Researcher: A tryptophan sits just ahead of the paired cysteines at this site on the target, the archaeal thiol:disulfide interchange protein DsbD.

The target sequence is: MAGKESEMELTGEEFNEIINNSHKLVVVDFFAEWCMPCLMISPIIEELAETMKEVKFVKLNVDDNSDLAEKYRVSNIPCLIIFKSGKEASRIVGAHSAEAIEVKIQEQLKN

The starting minibinder, 93 residues long, is: GKIYTLIFESDDGKFKQTYIIDEKGNILGASYVANPNSKPPMSDEDLDFLVEMMMKDPKLVLDIAMKVADPEDGTITLNDEGIKKLIEELKKQ

Here is the predicted structure of the unmutated complex.
């Protein structure tokens, strides 16, 4: 599998910039390289990014960004946090189906 | 339906991944406890293989895990040796 995660993966500085400046909903996939369940949802997130263009999908490595993981109280991953206007609107902890993830995102788009 | 909890936990406790799996092999939930000092108790190649098998056939992984360690109240916990045995058995398939 060729990795295309580099464009979606943010540094901590990029994370702060995107969360505070994005006009779109931002869905952040908190992950780690040794995390098997994170690898299981990665293709789901990539597919959702292709179909839900009104949403910004990004990734943050918690091992490289422990300060941010602590700030948002992320200890169990994968953790998808949906940000709206710079603030956490919802979160999904653990690996879930594409349908379950999409439903949660759609709920935030309607609000 | 019966629900199983499959836990991979290294002997030093720094690598821990948890899966909630039903009898049909559907993964209902999964999590990993983040630890920047974490080192998996296996080679990178074996980790990739285990990930591949979990994605391809989680029912098979669960069935073999139950042979490597007896469930306690639906929970199967594999330490370093258990993980190694699981991988060895999966490679025979």
């Amino acid at each position: 599998m060729a990795g295309k995660e580099s464009e979606m993966e943010l540094t901590g500085e990029e994370f702060n910039e995107i969360i505070n400046n994005s006009h779109k909903l931002v869905v952040v996939d908190f992950f780690a390289e040794w995390c098997m369940p994170c690898l299981m949802i990665s293709p789901i997130i990539e597919e959702l990014a292709e179909t839900m263009k009104e949403v910004k999908f990004v990734k943050l490595n918690v091992d490289d960004n422990s300060d941010l993981a602590e700030k948002y109280r992320v200890s169990n991953i994968p953790c998808l946090i949906i940000f709206k206007s710079g603030k956490e609107a919802s979160r999904i902890v653990g690996a879930h189906s594409a349908e379950a993830i999409e439903v949660k995102i759609q709920e935030q788009l309607k609000n | 339906g019966k629900i199983y909890t499959l836990i991979f936990e290294s002997d030093d406790g720094k690598f821990k991944q948890t899966y909630i799996i039903d009898e049909k092999g559907n993964i209902l939930g999964a999590s990993y406890v983040a630890n920047p000092n974490s080192k998996p108790p296996m080679s990178d190649e074996d980790l990739d293989f285990l990930v591949e098998m979990m994605m391809k056939d989680p029912k098979l992984v669960l069935d073999i895990a139950m042979k490597v360690a007896d469930p306690e109240d639906g929970t199967i916990t594999l330490n370093d040796e258990g993980i190694k045995k699981l991988i060895e058995e999966l490679k025979k398939q």

Modeller: The structures here are computed, and every binding outcome is inferred from them, with nothing measured. Each variant is compared with the parent sequence, meaning the best design up to that point.

Researcher: Does P36K, in a binder loop, gain or lose predicted affinity?

Modeller: Neither, so the parent sequence stays. The binder has no reliable placement with either proline or lysine, which leaves no contacts to interpret.

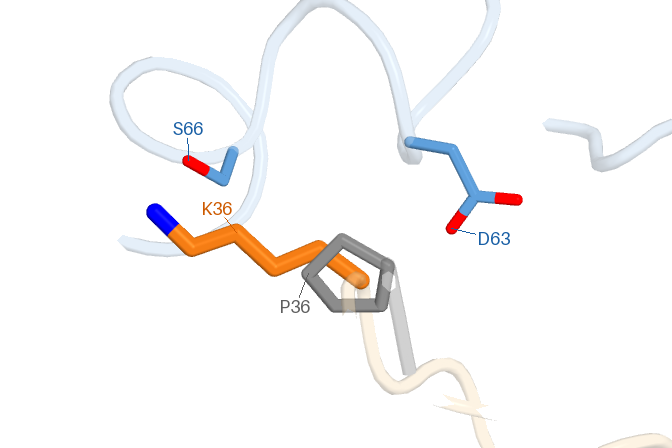
Binder substitution P36K, with the old side chain gray, the new one orange, and target D63 and S66 blue. Only one of the repeated predictions is pictured each time, with dashes for its possible hydrogen bonds; the description keeps to bonds found in a majority of the models.

Researcher: Does Y19F, on the binder's second strand, outperform the parent sequence?

Modeller: Yes, by a wide predicted margin, and it is carried forward. The previously uncertain complex becomes well defined, with F19 against target M36, P37 and M40. The substitution removes only a hydroxyl, which is probably costly to bury in such a nonpolar patch.

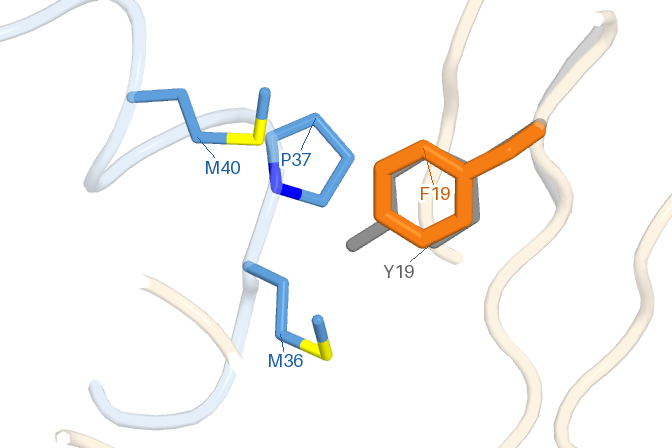
Y19F beside target M36, P37 and M40.

Researcher: Is V33M, on the third strand, predicted to strengthen or weaken binding?

Modeller: It is predicted to weaken it, so valine stays. Methionine only grazes target S75 and N76, as valine does, while binder A34 loses its packing against S75. The flexible side chain may unsettle its neighbor.

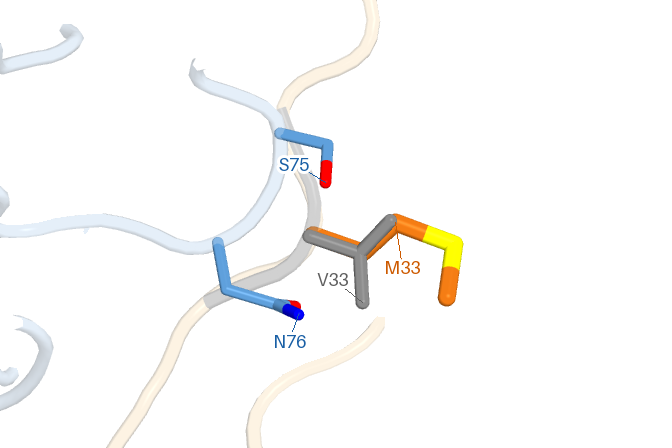
V33M near target S75 and N76.

Researcher: Does Y32Q, on the same strand, give the target a stronger partner?

Modeller: No, a much weaker one is predicted. Glutamine keeps the backbone hydrogen bond to target I77 and still meets C35 and I77, but tyrosine's contact with W34 goes. Binder Q17 also loses its hydrogen bond to the target M36 backbone. A polar amide may be ill suited to these largely nonpolar surroundings.

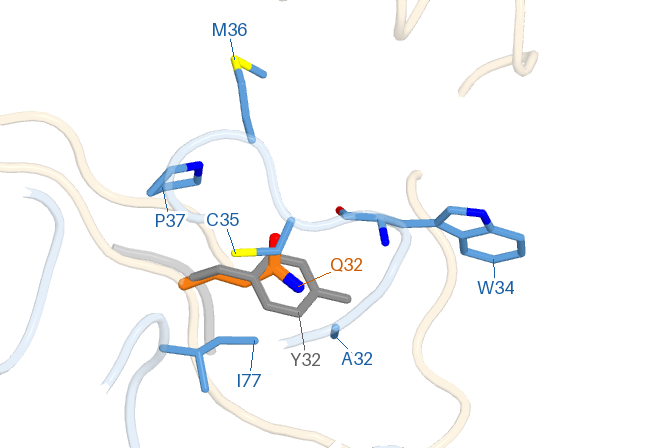
Y32Q among target W34, C35 and I77.

Researcher: Do V33L and the loop substitution S38A together make a better binder?

Modeller: Yes, in the prediction they do, and both join the parent sequence. Leucine rests against target S75, which valine merely skims, and binder A34 gains contact with target I77. Binder position 38 only brushes target W34 either way. The closer fit around the strand's end may help, but neither substitution can be credited alone.

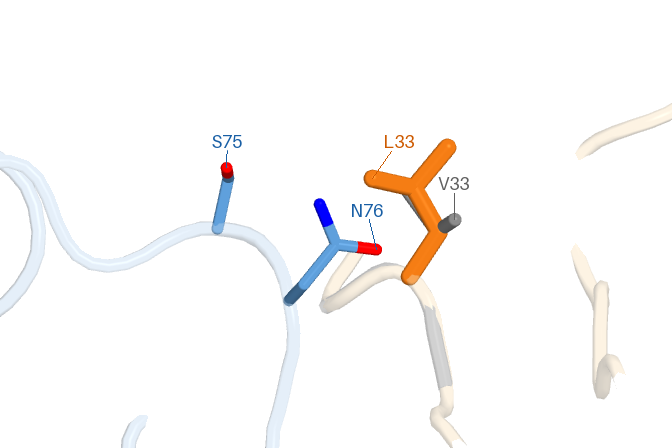
V33L beside target S75 and N76.

Researcher: Does A34S, in the loop after that strand, gain or lose predicted affinity?

Modeller: It loses predicted affinity. Serine keeps alanine's backbone hydrogen bond with target S75 and its contact with I77, and adds a hydrogen bond to the S75 backbone. That addition may not repay the cost of stripping water from the hydroxyl.

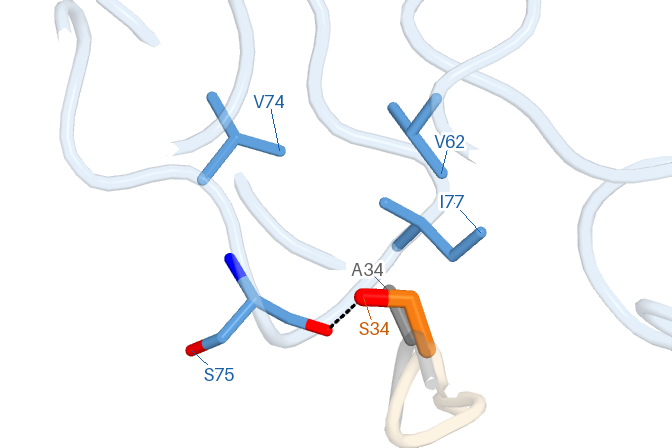
A34S with target V62, V74, S75 and I77.

Researcher: Does the variant with the loop substitutions F15I and K39Y outperform the parent sequence?

Modeller: No, it is expected to underperform. Both original residues lightly touch target W34, and neither replacement holds a consistent contact. Binder Y32 gains packing against target W34, and binder L47 against target L39, apparently without compensating. Which substitution does the harm is unresolved.

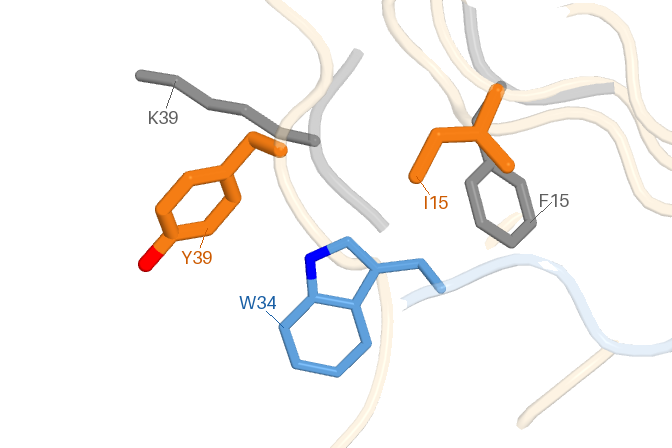
F15I and K39Y with target W34.

Researcher: Is L50Y, in the binder's first helix, predicted to strengthen or weaken binding?

Modeller: It is predicted to weaken it greatly. Tyrosine meets target M36 as leucine does, and binder Y32 gains contact with target W34. However, binder F8, F19 and V51 lose their respective contacts with target M36, M40 and L39. The larger ring probably wedges this hydrophobic cluster apart.

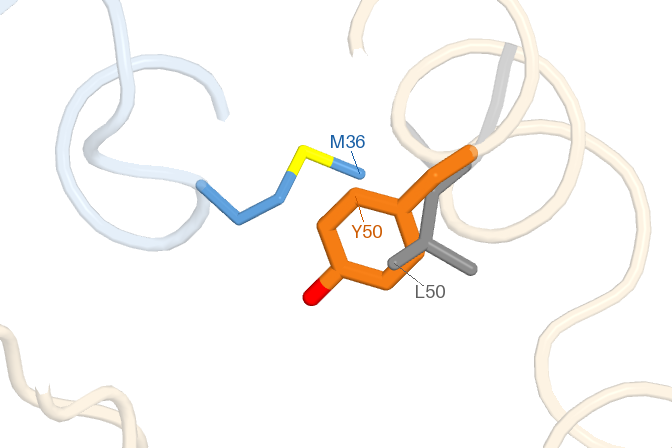
L50Y at target M36, with the old binder laid onto the new pose.

Researcher: Does P36Y in the loop, combined with M54F in the first helix, give the target a stronger partner?

Modeller: No, the modelled partner is far weaker. Binder position 36 trades target D63 for V62 and S66, while position 54 reaches target M36 as well as M40. Binder Q17 and Y32 also gain contacts with target C35 and W34, respectively. These added contacts don't explain the drop, and the two substitutions cannot be separated.

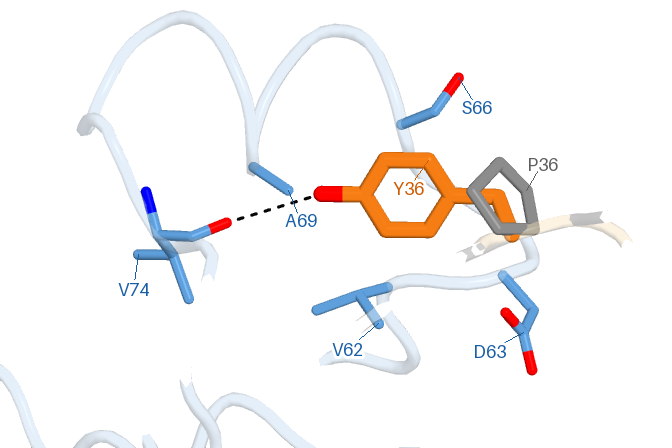
P36Y near target V62, D63 and S66.

Researcher: Does A30V, on the third strand, make a better binder?

Modeller: No, it is predicted to be far worse. Alanine lies against target P37 and makes a backbone hydrogen bond with A95. With valine, the binder can no longer be placed with confidence. A branched side chain probably cannot fit where the backbones approach so closely.

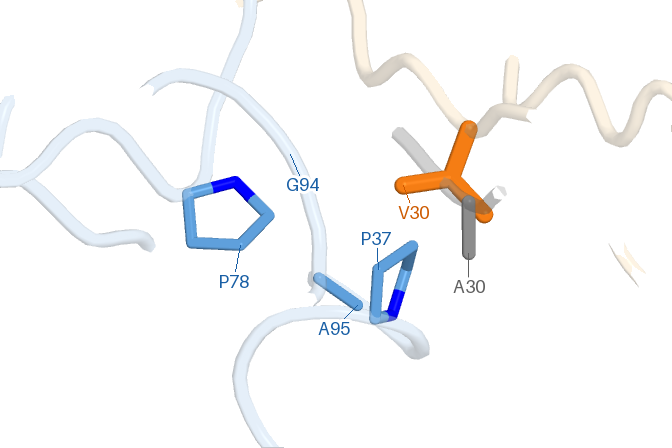
A30V with target P37, P78, G94 and A95.

Researcher: Does the loop substitution A34Y gain or lose predicted affinity?

Modeller: Neither, so alanine stays. Tyrosine preserves the backbone bond to target S75 and the contact with I77. It also reaches the target's A32, V62 and D63, hydrogen bonding to D63. There seems to be room for a ring, but filling it brings no computed advantage.

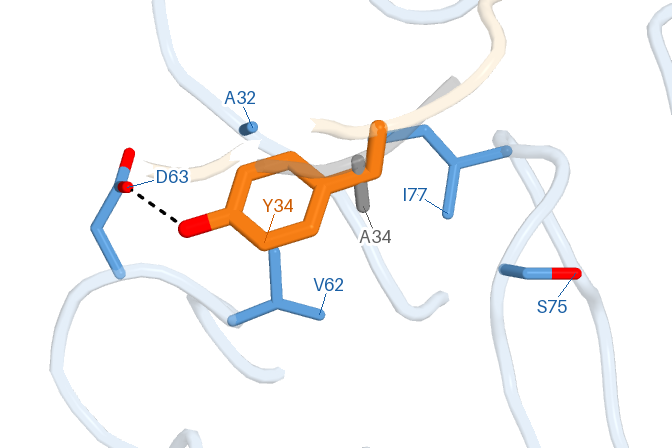
A34Y among target A32, V62, D63, S75 and I77.

Researcher: Does Y32N on the third strand, with M55K in the first helix, outperform the parent sequence?

Modeller: No, it underperforms badly in the prediction. Asparagine keeps the contacts with target C35 and I77, backbone bond included, and adds W34. Lysine only grazes target M40, where methionine fits closely. Binder A34 gains target V74 and N76, but binder Q17 loses its bond to target M36, and binder L33 its packing against target S75. Either substitution could be costly, since both put strongly polar groups near nonpolar surface.

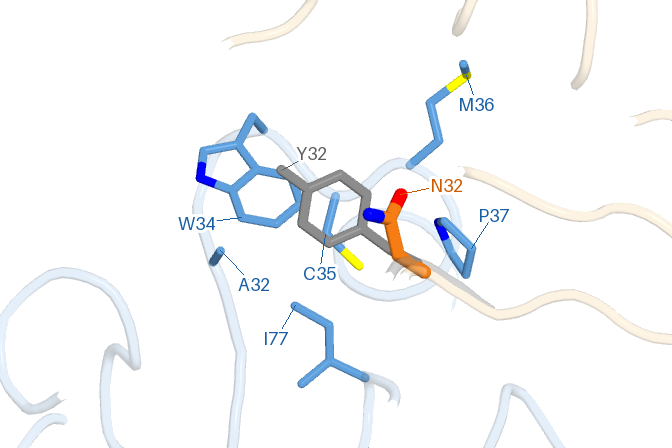
Y32N among target W34, C35 and I77.

Researcher: Is the loop substitution A38G predicted to strengthen or weaken binding?

Modeller: It is predicted to weaken it sharply. Both residues make only glancing contact with target W34, so the contacts offer no explanation. Glycine may make the loop too flexible.

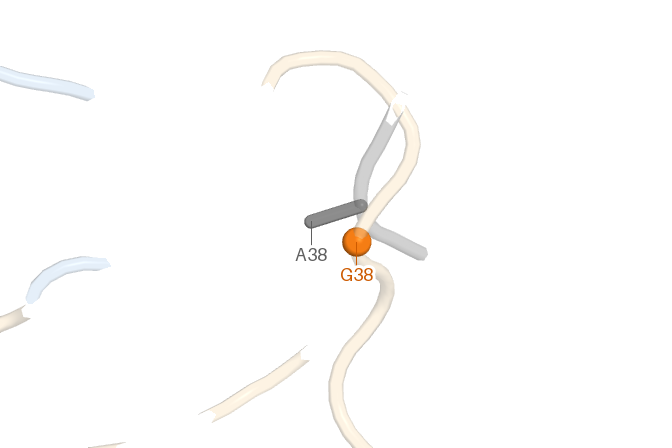
A38G, with no target residue close enough to be drawn.

Researcher: Does Q17E, on the second strand, give the target a stronger partner?

Modeller: No, a weaker one is expected. Glutamine hydrogen bonds to the backbone of target W34 and M36. Glutamate keeps the bond and packing at M36 and adds contact with C35, but loses the W34 bond, although binder Y32 now meets that tryptophan. An amide can both donate and accept hydrogen bonds, whereas a carboxylate only accepts and is harder to bury, which may account for the loss.

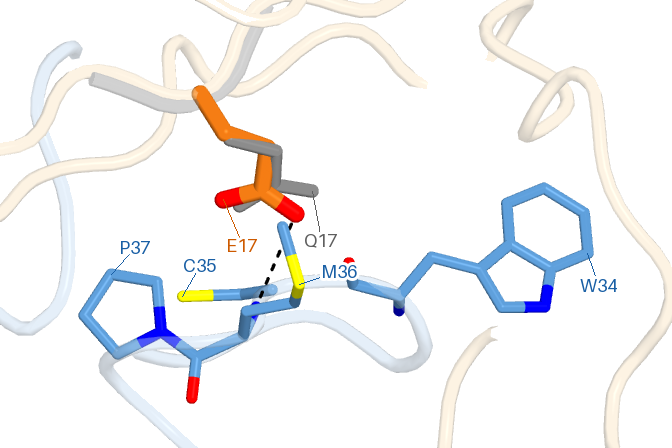
Q17E beside target W34, C35, M36 and P37.

Researcher: Does Y32A, on the third strand, make a better binder?

Modeller: Yes, it is predicted to, and this variant becomes the parent sequence. Alanine gives up packing against target I77 but keeps the backbone bond to it and the contact with C35. Binder A34 gains target V74 and N76, and binder P36 gains target S66. Binder Q17 loses its bond to target W34, and binder L33 eases away from target S75. A small nonpolar residue may let the following loop settle without the burial cost of glutamine or asparagine.

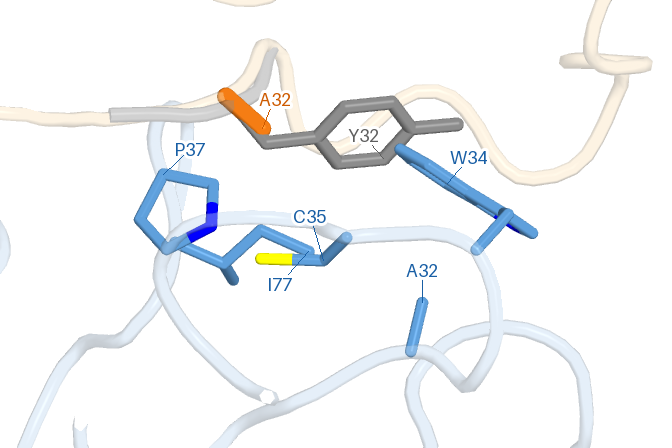
Y32A among target W34, C35 and I77.

Researcher: Does L33V on that strand, with D44K in the first helix, gain or lose predicted affinity?

Modeller: Neither, and the parent sequence stands. Valine and leucine both just skim target W34, S75 and N76. Lysine hydrogen bonds to the backbone of target E33, whereas aspartate has no lasting target contact, but the pair brings no net benefit.

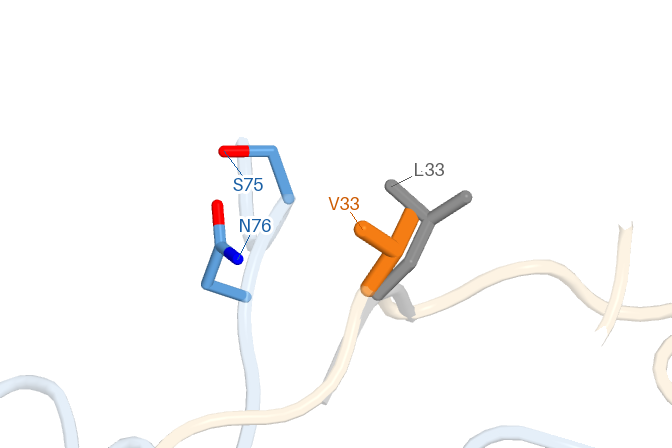
L33V near target S75 and N76.

Researcher: Does L33F outperform the parent sequence?

Modeller: No, they are predicted to perform alike, so leucine stays. Phenylalanine replaces leucine's light contacts with closer packing against target N76, whose polar side chain may offer a ring little reward.

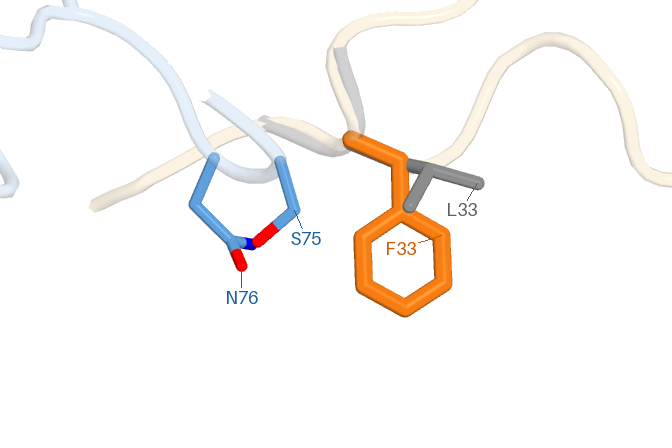
L33F near target S75 and N76.

Researcher: Is D44K alone predicted to strengthen or weaken binding?

Modeller: Neither; predicted binding stays about the same, and aspartate is kept. Lysine brushes target E33 and L39, which aspartate does not steadily reach. Tolerance of a charge reversal suggests a peripheral position.

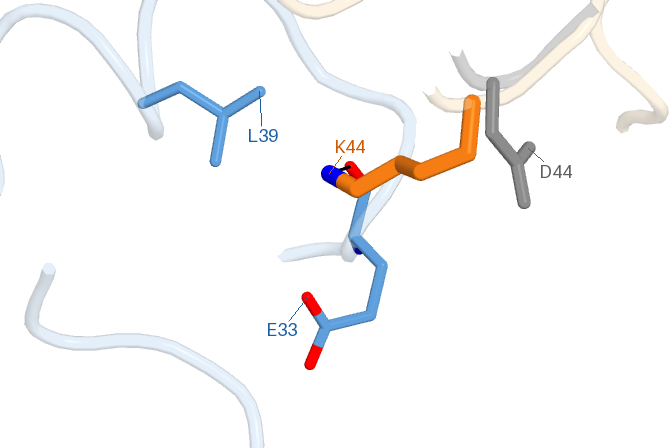
D44K near target E33 and L39.

Researcher: Which design ranks highest overall?

Modeller: The one carrying Y19F, Y32A, V33L and S38A. It is predicted to bind far better than the start, with a confidently modelled interface.

Its sequence is: GKIYTLIFESDDGKFKQTFIIDEKGNILGASALANPNAKPPMSDEDLDFLVEMMMKDPKLVLDIAMKVADPEDGTITLNDEGIKKLIEELKKQ

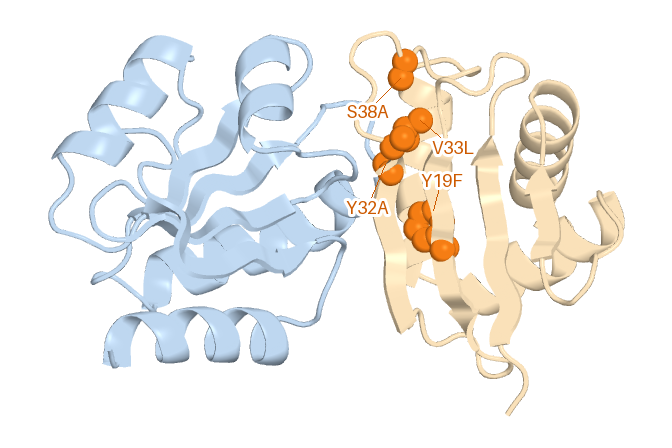
The final complex, with the target pale blue, the binder pale orange and the side chains that differ from the start as orange spheres.

Researcher: What does this target want from a binder?

Modeller: The predictions favor a well-fitted nonpolar cover over target M36, P37, L39 and M40, supplied by binder F8, F19, L47, L50, V51, M54 and M55. Phenylalanine at 19 and leucine at 50 each fare far better than tyrosine.

They also favor backbone hydrogen bonds from binder positions 30, 32 and 34 to target A95, I77 and S75, respectively. Alanine suits all three, though 34 tolerates tyrosine. Glutamine is preferred at binder 17, against the target M36 backbone, while binder F15, A38, P40 and L47 gather around target W34. Binder position 44 accepts either charge, and 33 accepts leucine, phenylalanine or apparently valine, though methionine fares worse.

On the binder, the predictions argue against valine at 30, a polar amide at 32, serine at 34, glutamate at 17 and glycine at 38. Extra contacts alone are a poor guide to predicted binding here, and removing a hydroxyl or a whole ring can do more than adding bulk.